# Minibinder design against a DUF4440 domain-containing protein from Gammaproteobacteria

Target sequence: MDILIEQEVALHQPDVRHNKQEVARLVHPSFREVGKSGRSFDFDTIMEMMAEEKTSLGHIHSQDFEIIPLEPSTHLLLYRTAWIDKLGTKAHFTKRSSIWSFNGENWQLKYHQGTPCEEFELVT

Starting binder sequence: NDDEFDSPDEREIKRLLRKLKDILEEIMRVLDKILDKVLADPGYSPGSPPGKLARALKKIIRALQKIVIAIENYVGDGPELGNSNSQ

Predicted structure:
Amino acid sequence: MDILIEQEVALHQPDVRHNKQEVARLVHPSFREVGKSGRSFDFDTIMEMMAEEKTSLGHIHSQDFEIIPLEPSTHLLLYRTAWIDKLGTKAHFTKRSSIWSFNGENWQLKYHQGTPCEEFELVT
Amino acid sequence: NDDEFDSPDEREIKRLLRKLKDILEEIMRVLDKILDKVLADPGYSPGSPPGKLARALKKIIRALQKIVIAIENYVGDGPELGNSNSQ
């Protein structure tokens, strides 16, 4: 399994998100994200937000991963997500882009952005 | 930034809707806990009192979830890497 995909999926998991040491290992200090609303987020903001997250009412389903090497130490990860609640309601179909950078020891997330998209068939 | 183009009234409406969303999600967390216990009741069957309660709880949760999603679409919120639990 590709390490970048594993790390991306790990960052969706509540136990990782509430662990500041794990987030700091996986996310580069210069991290930037632009949200659906156009709001920008940085490393400090997501650390605070993740630490304060309440019990999830659903989960993120992800699929269709594609890794595009930009440079030997910098990769673009593309994939699609949907949010799924505990009763099977699906929402927030999104195409996502992440940039991962190798720091000499680990790959760290440097950029993330999602763009809303049309509903797509979920694969299990 | 979406806030740059909102009027003062639009910003206030979005603020109130985000507050309502937070309240609805807290209600849903309580309902989810109750549903889990009802489904685990040793006397559970579809026609039993636990079964009737489970169906009513699922209907309420589905309705609240639709309202939350509608709010999120209106205000431009949704799961982001940094805030995926805002649902």

All structures and changes in binding described here are computed predictions, not measurements.

## E26I/I69V/N83T

The candidate E26I/I69V/N83T is predicted to be strongly deleterious. In the starting binder, Glu26 on the first helix only grazes target Lys54, Ile69 on the second helix rests against target Ala91, and Asn83 in the C-terminal loop lies on target Met49. Valine shortens the side chain at 69, which might loosen the fit, but the candidate cannot be placed reliably and no single replacement can be blamed.

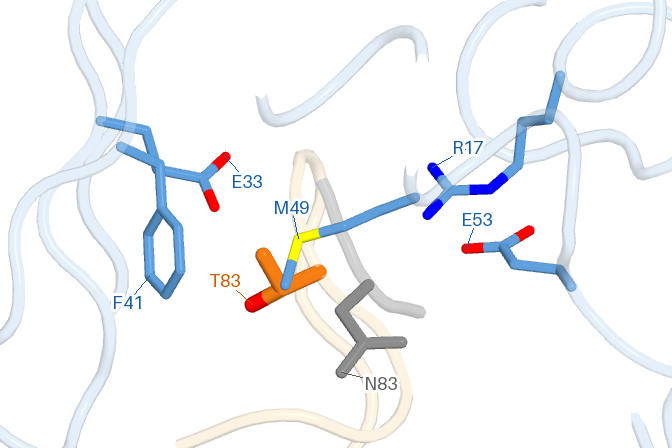
Binder N83T near target Arg17, Glu33, Phe41, Met49 and Glu53, with the old side chain gray, the new one orange and target residues blue. These views use one predicted model apiece and draw its polar contacts as dashes; the text follows the consensus of the predictions, so the two can differ.

## E25D/R29L/E80K/L81N

With E25D/R29L/E80K/L81N, predicted affinity falls sharply. Binder Glu25 and Arg29 originally flank target Leu57, and Arg29 hydrogen-bonds to the backbone of target Thr55, which a leucine side chain cannot do. In the binder's loop, Glu80 sits near the like charge of target Glu33, while Leu81 nestles among target Phe31, Leu109 and His112. Lysine could relieve that repulsion, but asparagine is a poor match for leucine's largely nonpolar site. No dependable complex emerges to test either idea.

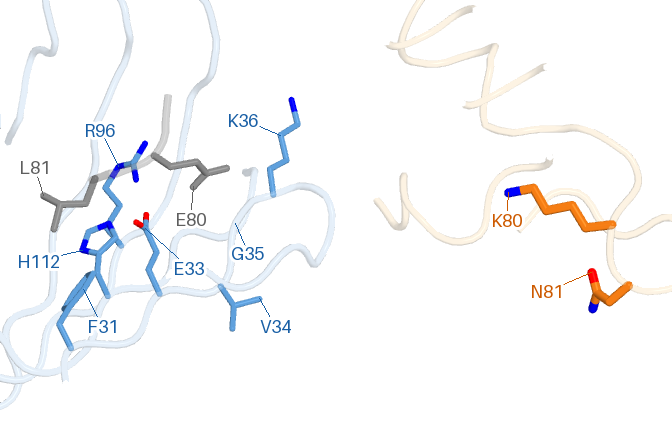
Binder L81N/E80K laid onto the earlier design's pose, with target Phe31, Glu33, Gly35, Lys36, Arg96 and His112.

## E25R/E26F/R62E

E25R/E26F/R62E comes out far behind in the prediction. It reverses the charges of binder Glu25, which touches target Leu57, and binder Arg62, which leans on target Leu87, and adds an aromatic ring at the peripheral position 26. The binding mode becomes uncertain, so contacts cannot explain the loss.

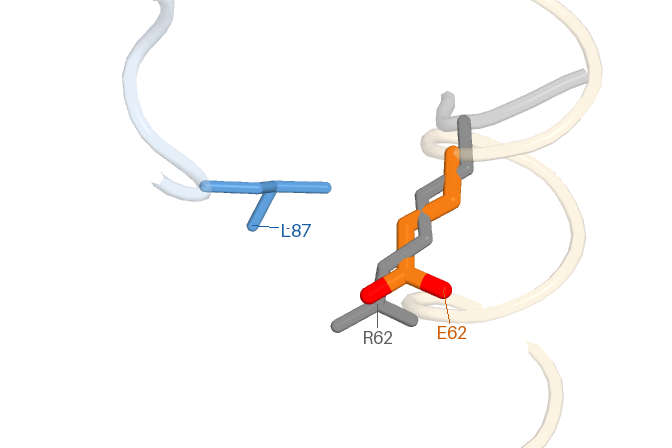
Binder R62E beside target Leu87.

## E26V/I69V/N83D/S84N

E26V/I69V/N83D/S84N is computed to be highly unfavorable, again without a trustworthy placement. Binder Glu26 and Ser84 have little contact to lose, whereas Asn83 becomes an acid where it touched nonpolar target Met49. This candidate shares I69V with the first, which casts suspicion on shortening binder Ile69 without isolating it.

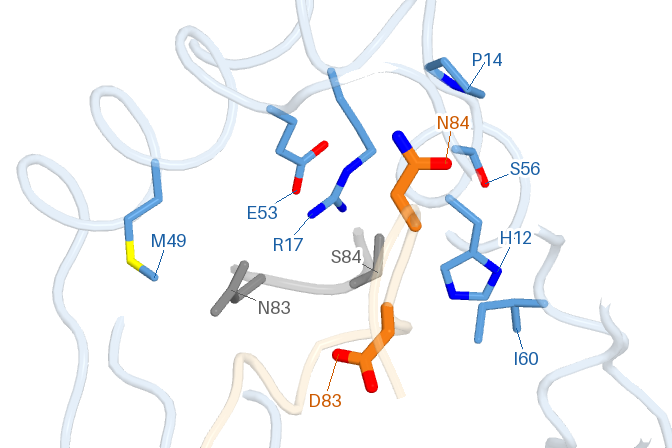
Binder N83D/S84N laid onto the earlier design's pose, with target residues including Arg17, Met49 and Glu53.

## I69T

With I69T alone, the modelled interface deteriorates severely. The binder's threonine gives up isoleucine's contact with target Ala91 and merely brushes target His92. One helical turn away, binder Gln65 loses target Trp83 and Thr89. New backbone hydrogen bonds from binder Glu80 do not compensate. A full-sized hydrophobic side chain at 69 probably seats this helix on the target's strand, consistent with both valine-bearing candidates. The starting sequence remains the best design so far.

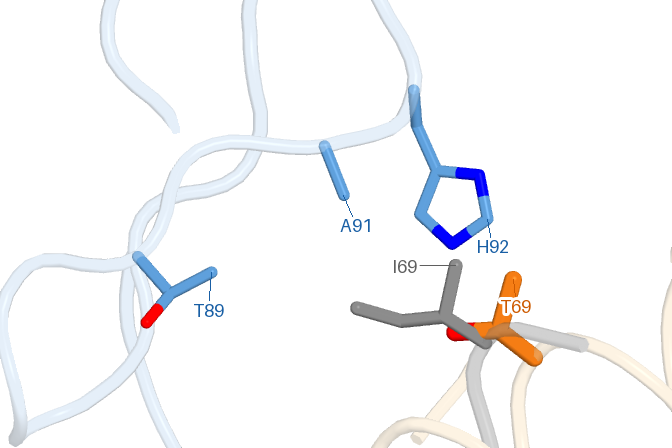
Binder I69T with target Thr89, Ala91 and His92.

## M28I/Q65T/S84Q

M28I/Q65T/S84Q is predicted to be beneficial. On the binder's first helix, Ile28 keeps methionine's contact with target Leu57 using a less flexible side chain. On the second, Thr65 retains target Trp83 and Thr89 but lets go of Asp85. Where binder Ser84 scarcely reached the target, Gln84 lies against target Arg17 and makes a backbone hydrogen bond with target Glu53. This firmer loop attachment may help, though the credit cannot be divided. All three replacements are carried forward.

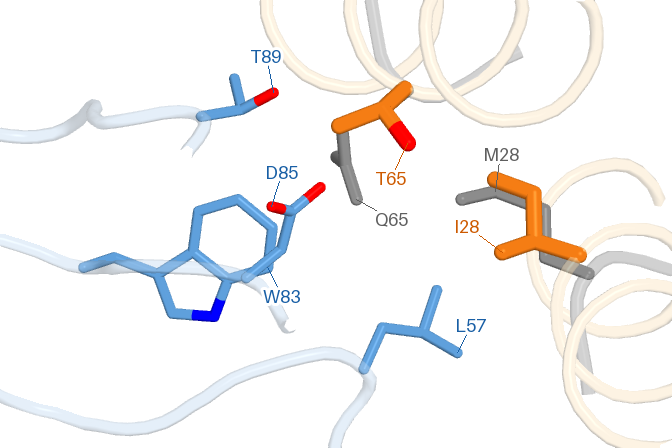
Binder Q65T/M28I with target Leu57, Trp83, Asp85 and Thr89.

## D32Y

Predicted affinity rises with D32Y. Binder Asp32, on the first helix, forms a salt bridge with target Lys86 in the starting complex, but in the best design so far it only skims that residue and target Leu57. Tyrosine fits against target Leu57, Lys86 and Leu87 together. Its broad ring probably suits two leucines and a lysine's hydrocarbon stem better than a short carboxylate does. Tyr32 is kept.

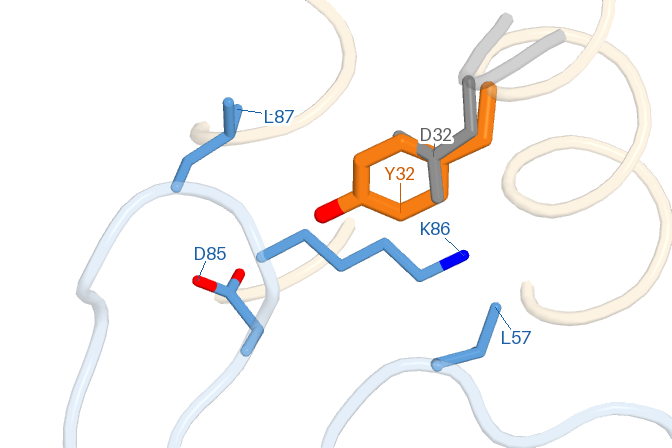
Binder D32Y with target Leu57, Asp85, Lys86 and Leu87.

## N83S

N83S is predicted to be neutral. The smaller serine trades binder Asn83's contact with target Met49 for glancing approaches to target Arg17, Met49 and Glu53. The original contact apparently contributes little, and the replacement is not adopted.

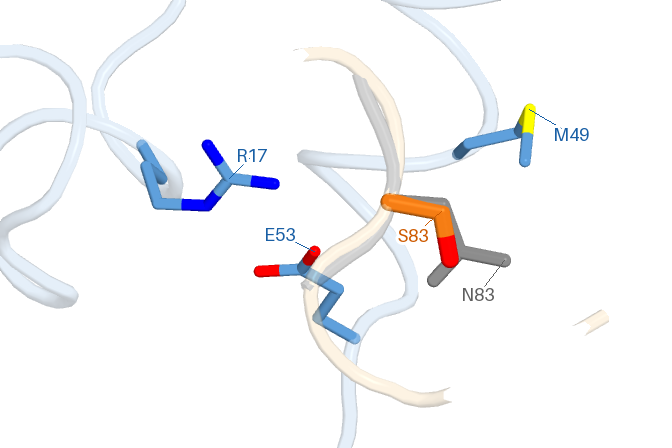
Binder N83S with target Arg17, Met49 and Glu53.

## N83G

N83G comes out about level with the best design so far. Removing the side chain ends the contact with target Met49. The binder's backbone at 83 now hydrogen-bonds to target Glu33, while binder Gln84 loses its bond to target Glu53. The loop seems to exchange one attachment for another, and Asn83 stays.

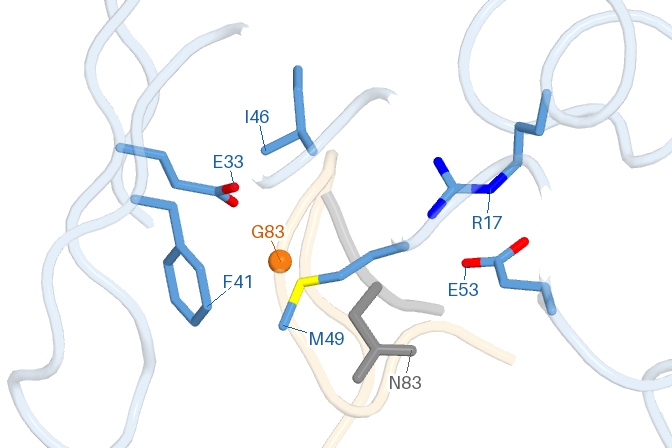
Binder N83G with target residues including Glu33, Met49 and Glu53.

## E4P/K58E/N83S

E4P/K58E/N83S leaves predicted affinity essentially unchanged and is set aside. Binder position 4, in the N-terminal loop, has no lasting target contact as either residue, and this time Ser83 holds on to target Met49. On the binder's second helix, Glu58 touches target Leu87 as lysine did, suggesting that this contact depends more on the side chain's stem than on its charge.

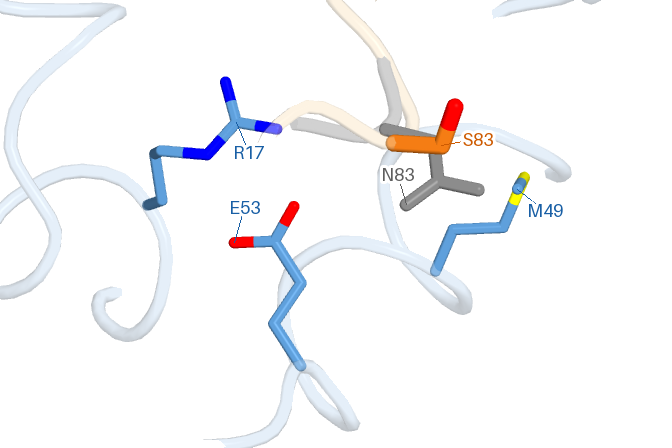
Binder N83S, from the triple replacement, with target Arg17, Met49 and Glu53.

## E25D/Y32R/Q87K

The prediction puts E25D/Y32R/Q87K far behind. It shortens binder Glu25 beside target Leu57, adds charge at the binder's barely engaged last residue, and swaps Tyr32 for arginine. Losing the ring and bringing a positive charge near target Lys86 is a plausible cause, but no reliable structure supports it, and E25D also appears in an earlier unfavorable candidate.

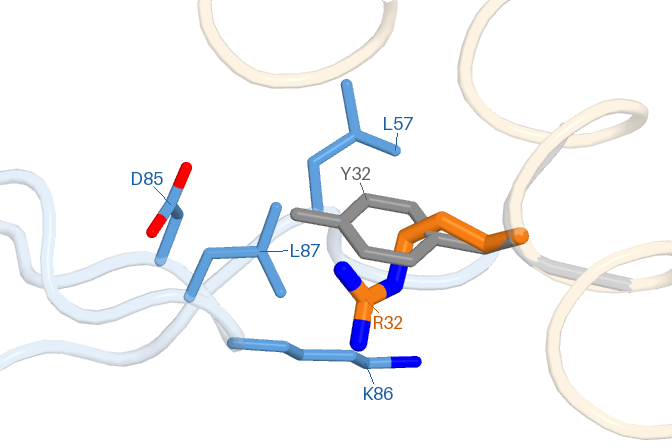
Binder Y32R laid onto the earlier design's pose, with target Leu57, Asp85, Lys86 and Leu87.

## I28E/I61T/D77L/L81N

I28E/I61T/D77L/L81N is computed to be very unfavorable. Binder Glu28 and Thr61 still reach target Leu57 and Leu87, respectively, but offer them more polar surfaces, and binder Leu77 preserves a backbone hydrogen bond to target Lys36. The clearest change is at binder position 81. Asparagine touches target Glu33 and His112 but loses leucine's contacts with target Phe31 and Leu109 and its backbone hydrogen bonds to target Arg17 and Glu33. Reduced hydrophobic burial at several sites probably accounts for the loss.

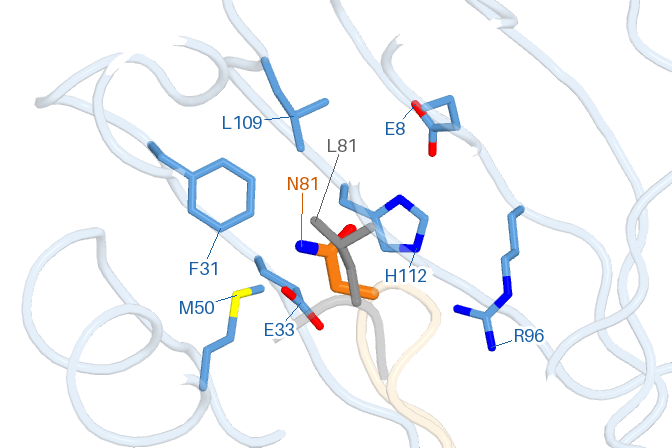
Binder L81N with target residues including Phe31, Glu33, Leu109 and His112.

## N83K

N83K is computed to make no appreciable difference. Lysine lies on target Met49 as asparagine did, and added contacts from binder Asp2 to target Ser37 and binder Asn85 to target Ser56 bring no clear gain. With serine, glycine and lysine all tolerated, binder position 83 looks permissive. Asn83 is retained.

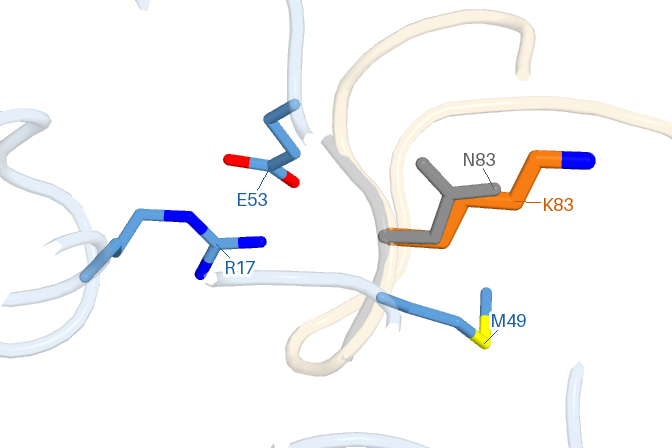
Binder N83K with target Arg17, Met49 and Glu53.

## D2E/L16K/K58E/E80M

The modelled interface improves with D2E/L16K/K58E/E80M. Binder Met80 removes the negative charge that Glu80 held near target Glu33. It stays against target Gly35 and Lys36, reaches target Gly114, and makes backbone hydrogen bonds with target Glu33 and Arg96. An uncharged, flexible side chain plausibly suits the surface these glycines leave open.

The binder also shifts. Its residue 2 releases target Arg39, while its Asp3 engages target Arg39 and Ser40 and its Glu4 forms a salt bridge with that arginine. Hydrogen bonds from binder Asn73 and Asp77 to target Lys36 are lost. Binder position 16 has no steady target contact before or after, and Glu58 still meets target Leu87. E80M is the likeliest contributor, although it is not tested alone. All four replacements enter the best design so far.

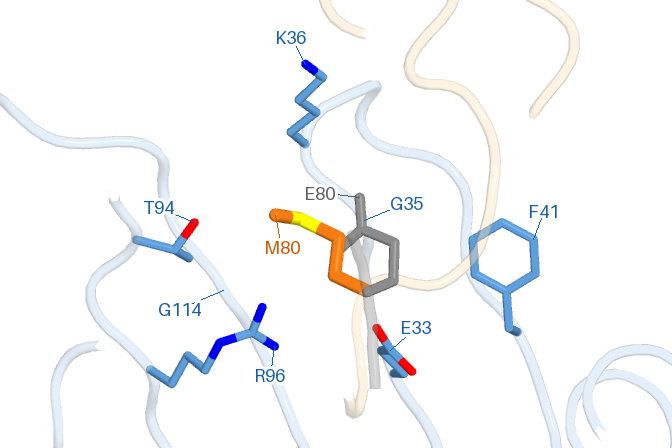
Binder E80M with target residues including Glu33, Gly35, Lys36, Arg96 and Gly114.

## E58K/G78F/L81F/G82S

Predicted affinity falls with E58K/G78F/L81F/G82S. Binder Lys58 keeps target Leu87, while Phe78 and Ser82 make only faint contacts, like the glycines they replace. Binder Phe81 leaves leucine's place against target Met50 and Leu109 for one lined by target Glu8, Leu11, His12, Tyr79, Arg96 and His112, without the backbone hydrogen bonds to target Arg17 and Glu33. The binder moves, and its Asp3 and Glu4 lose target Arg39. The ring may be too bulky for the original site, though replacing the glycines could also constrain the loop.

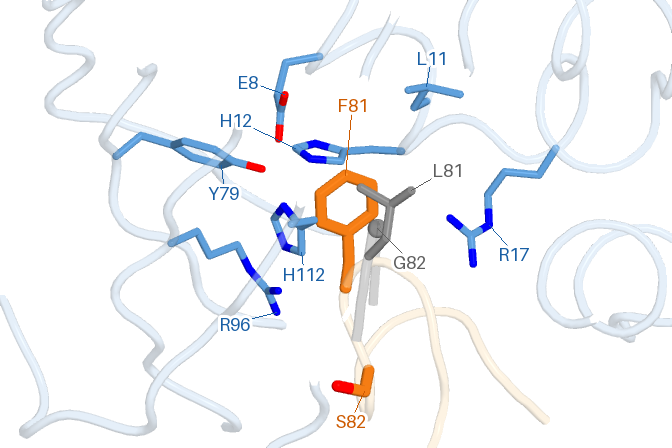
Binder L81F/G82S with target residues including Glu8, Leu11, His12, Tyr79, Arg96 and His112.

## F5K/E72D/L81P

F5K/E72D/L81P is predicted to be deleterious. Binder Lys5 loosens phenylalanine's contact with target Gly38, and the shorter binder Asp72 loses glutamate's hydrogen bond to target His92. Binder Pro81 keeps a backbone hydrogen bond to target Arg17 but loses the one to Glu33, perhaps because proline has no amide hydrogen. It also leaves target Met50 and Leu109 for His12, Ile60 and Arg96. The binder again shifts and releases target Arg39. Any of the three replacements could contribute.

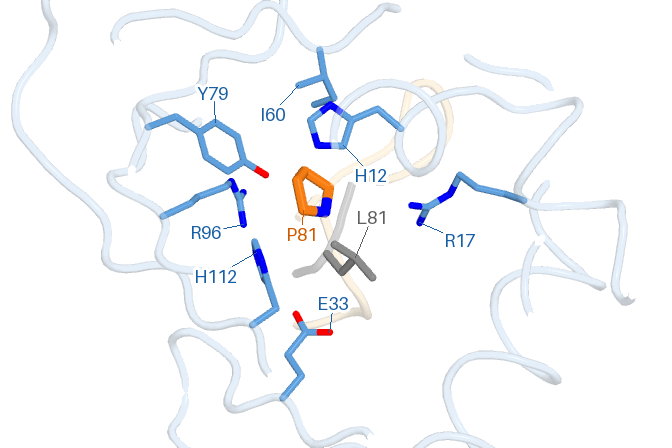
Binder L81P with target residues including His12, Arg17, Glu33, Ile60, Arg96 and His112.

## F5L

F5L is neutral in the prediction. In the binder's N-terminal loop, leucine settles on target Ser37 where phenylalanine covered target Gly38. An aromatic ring appears unnecessary here, but leucine offers no gain and Phe5 stays.

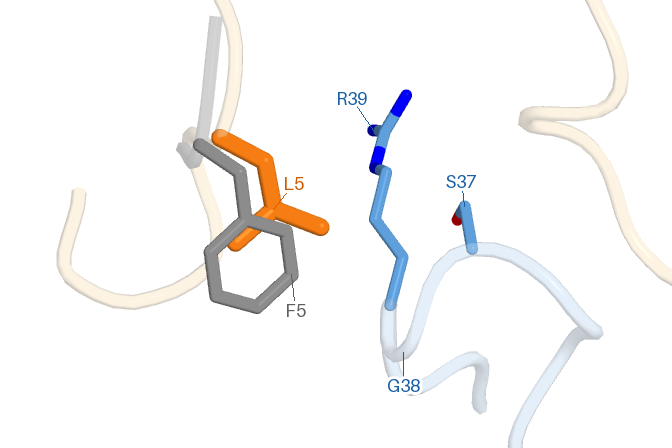
Binder F5L with target Ser37, Gly38 and Arg39.

## Final design

The best design overall carries D2E/L16K/M28I/D32Y/K58E/Q65T/E80M/S84Q. It comes out far ahead of the starting binder in the prediction, with a confidently modelled interface.

Final binder sequence: NEDEFDSPDEREIKRKLRKLKDILEEIIRVLYKILDKVLADPGYSPGSPPGKLARALEKIIRALTKIVIAIENYVGDGPMLGNQNSQ

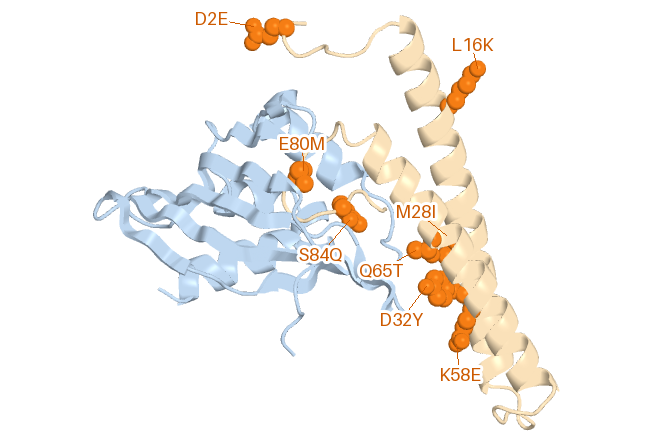
The whole final complex, with the target pale blue, the binder pale orange and side chains that differ from the start as orange spheres.

## What this target wants from a binder

The predictions favor nonpolar cover for the target's loop leucines: binder Ile28 against Leu57, binder Ile61 against Leu87, and the ring of binder Tyr32 across both. Binder Glu25 and Arg29 complete the patch around target Leu57. On the second helix, the models prefer a substantial hydrophobe at 69, with isoleucine meeting target Trp83 and Ala91, and binder Glu72 has the length to hydrogen-bond to target His92.

In the binder's C-terminal loop, the favored pair is uncharged Met80 over target Gly35 and Gly114, and Leu81 against target Met50, Leu109 and His112, with their backbones bonded to target Arg17, Glu33 and Arg96. Acidic residues at binder positions 3 and 4 complement target Arg39. Binder position 83 tolerates several side chains, 58 accepts either charge, and 5 accepts leucine or phenylalanine.

The predictions argue most directly against a small polar residue at binder position 69. Evidence from combined replacements also discourages changing Leu81, making 28 or 61 polar, putting arginine at 32, or placing an acid at 80 beside target Glu33.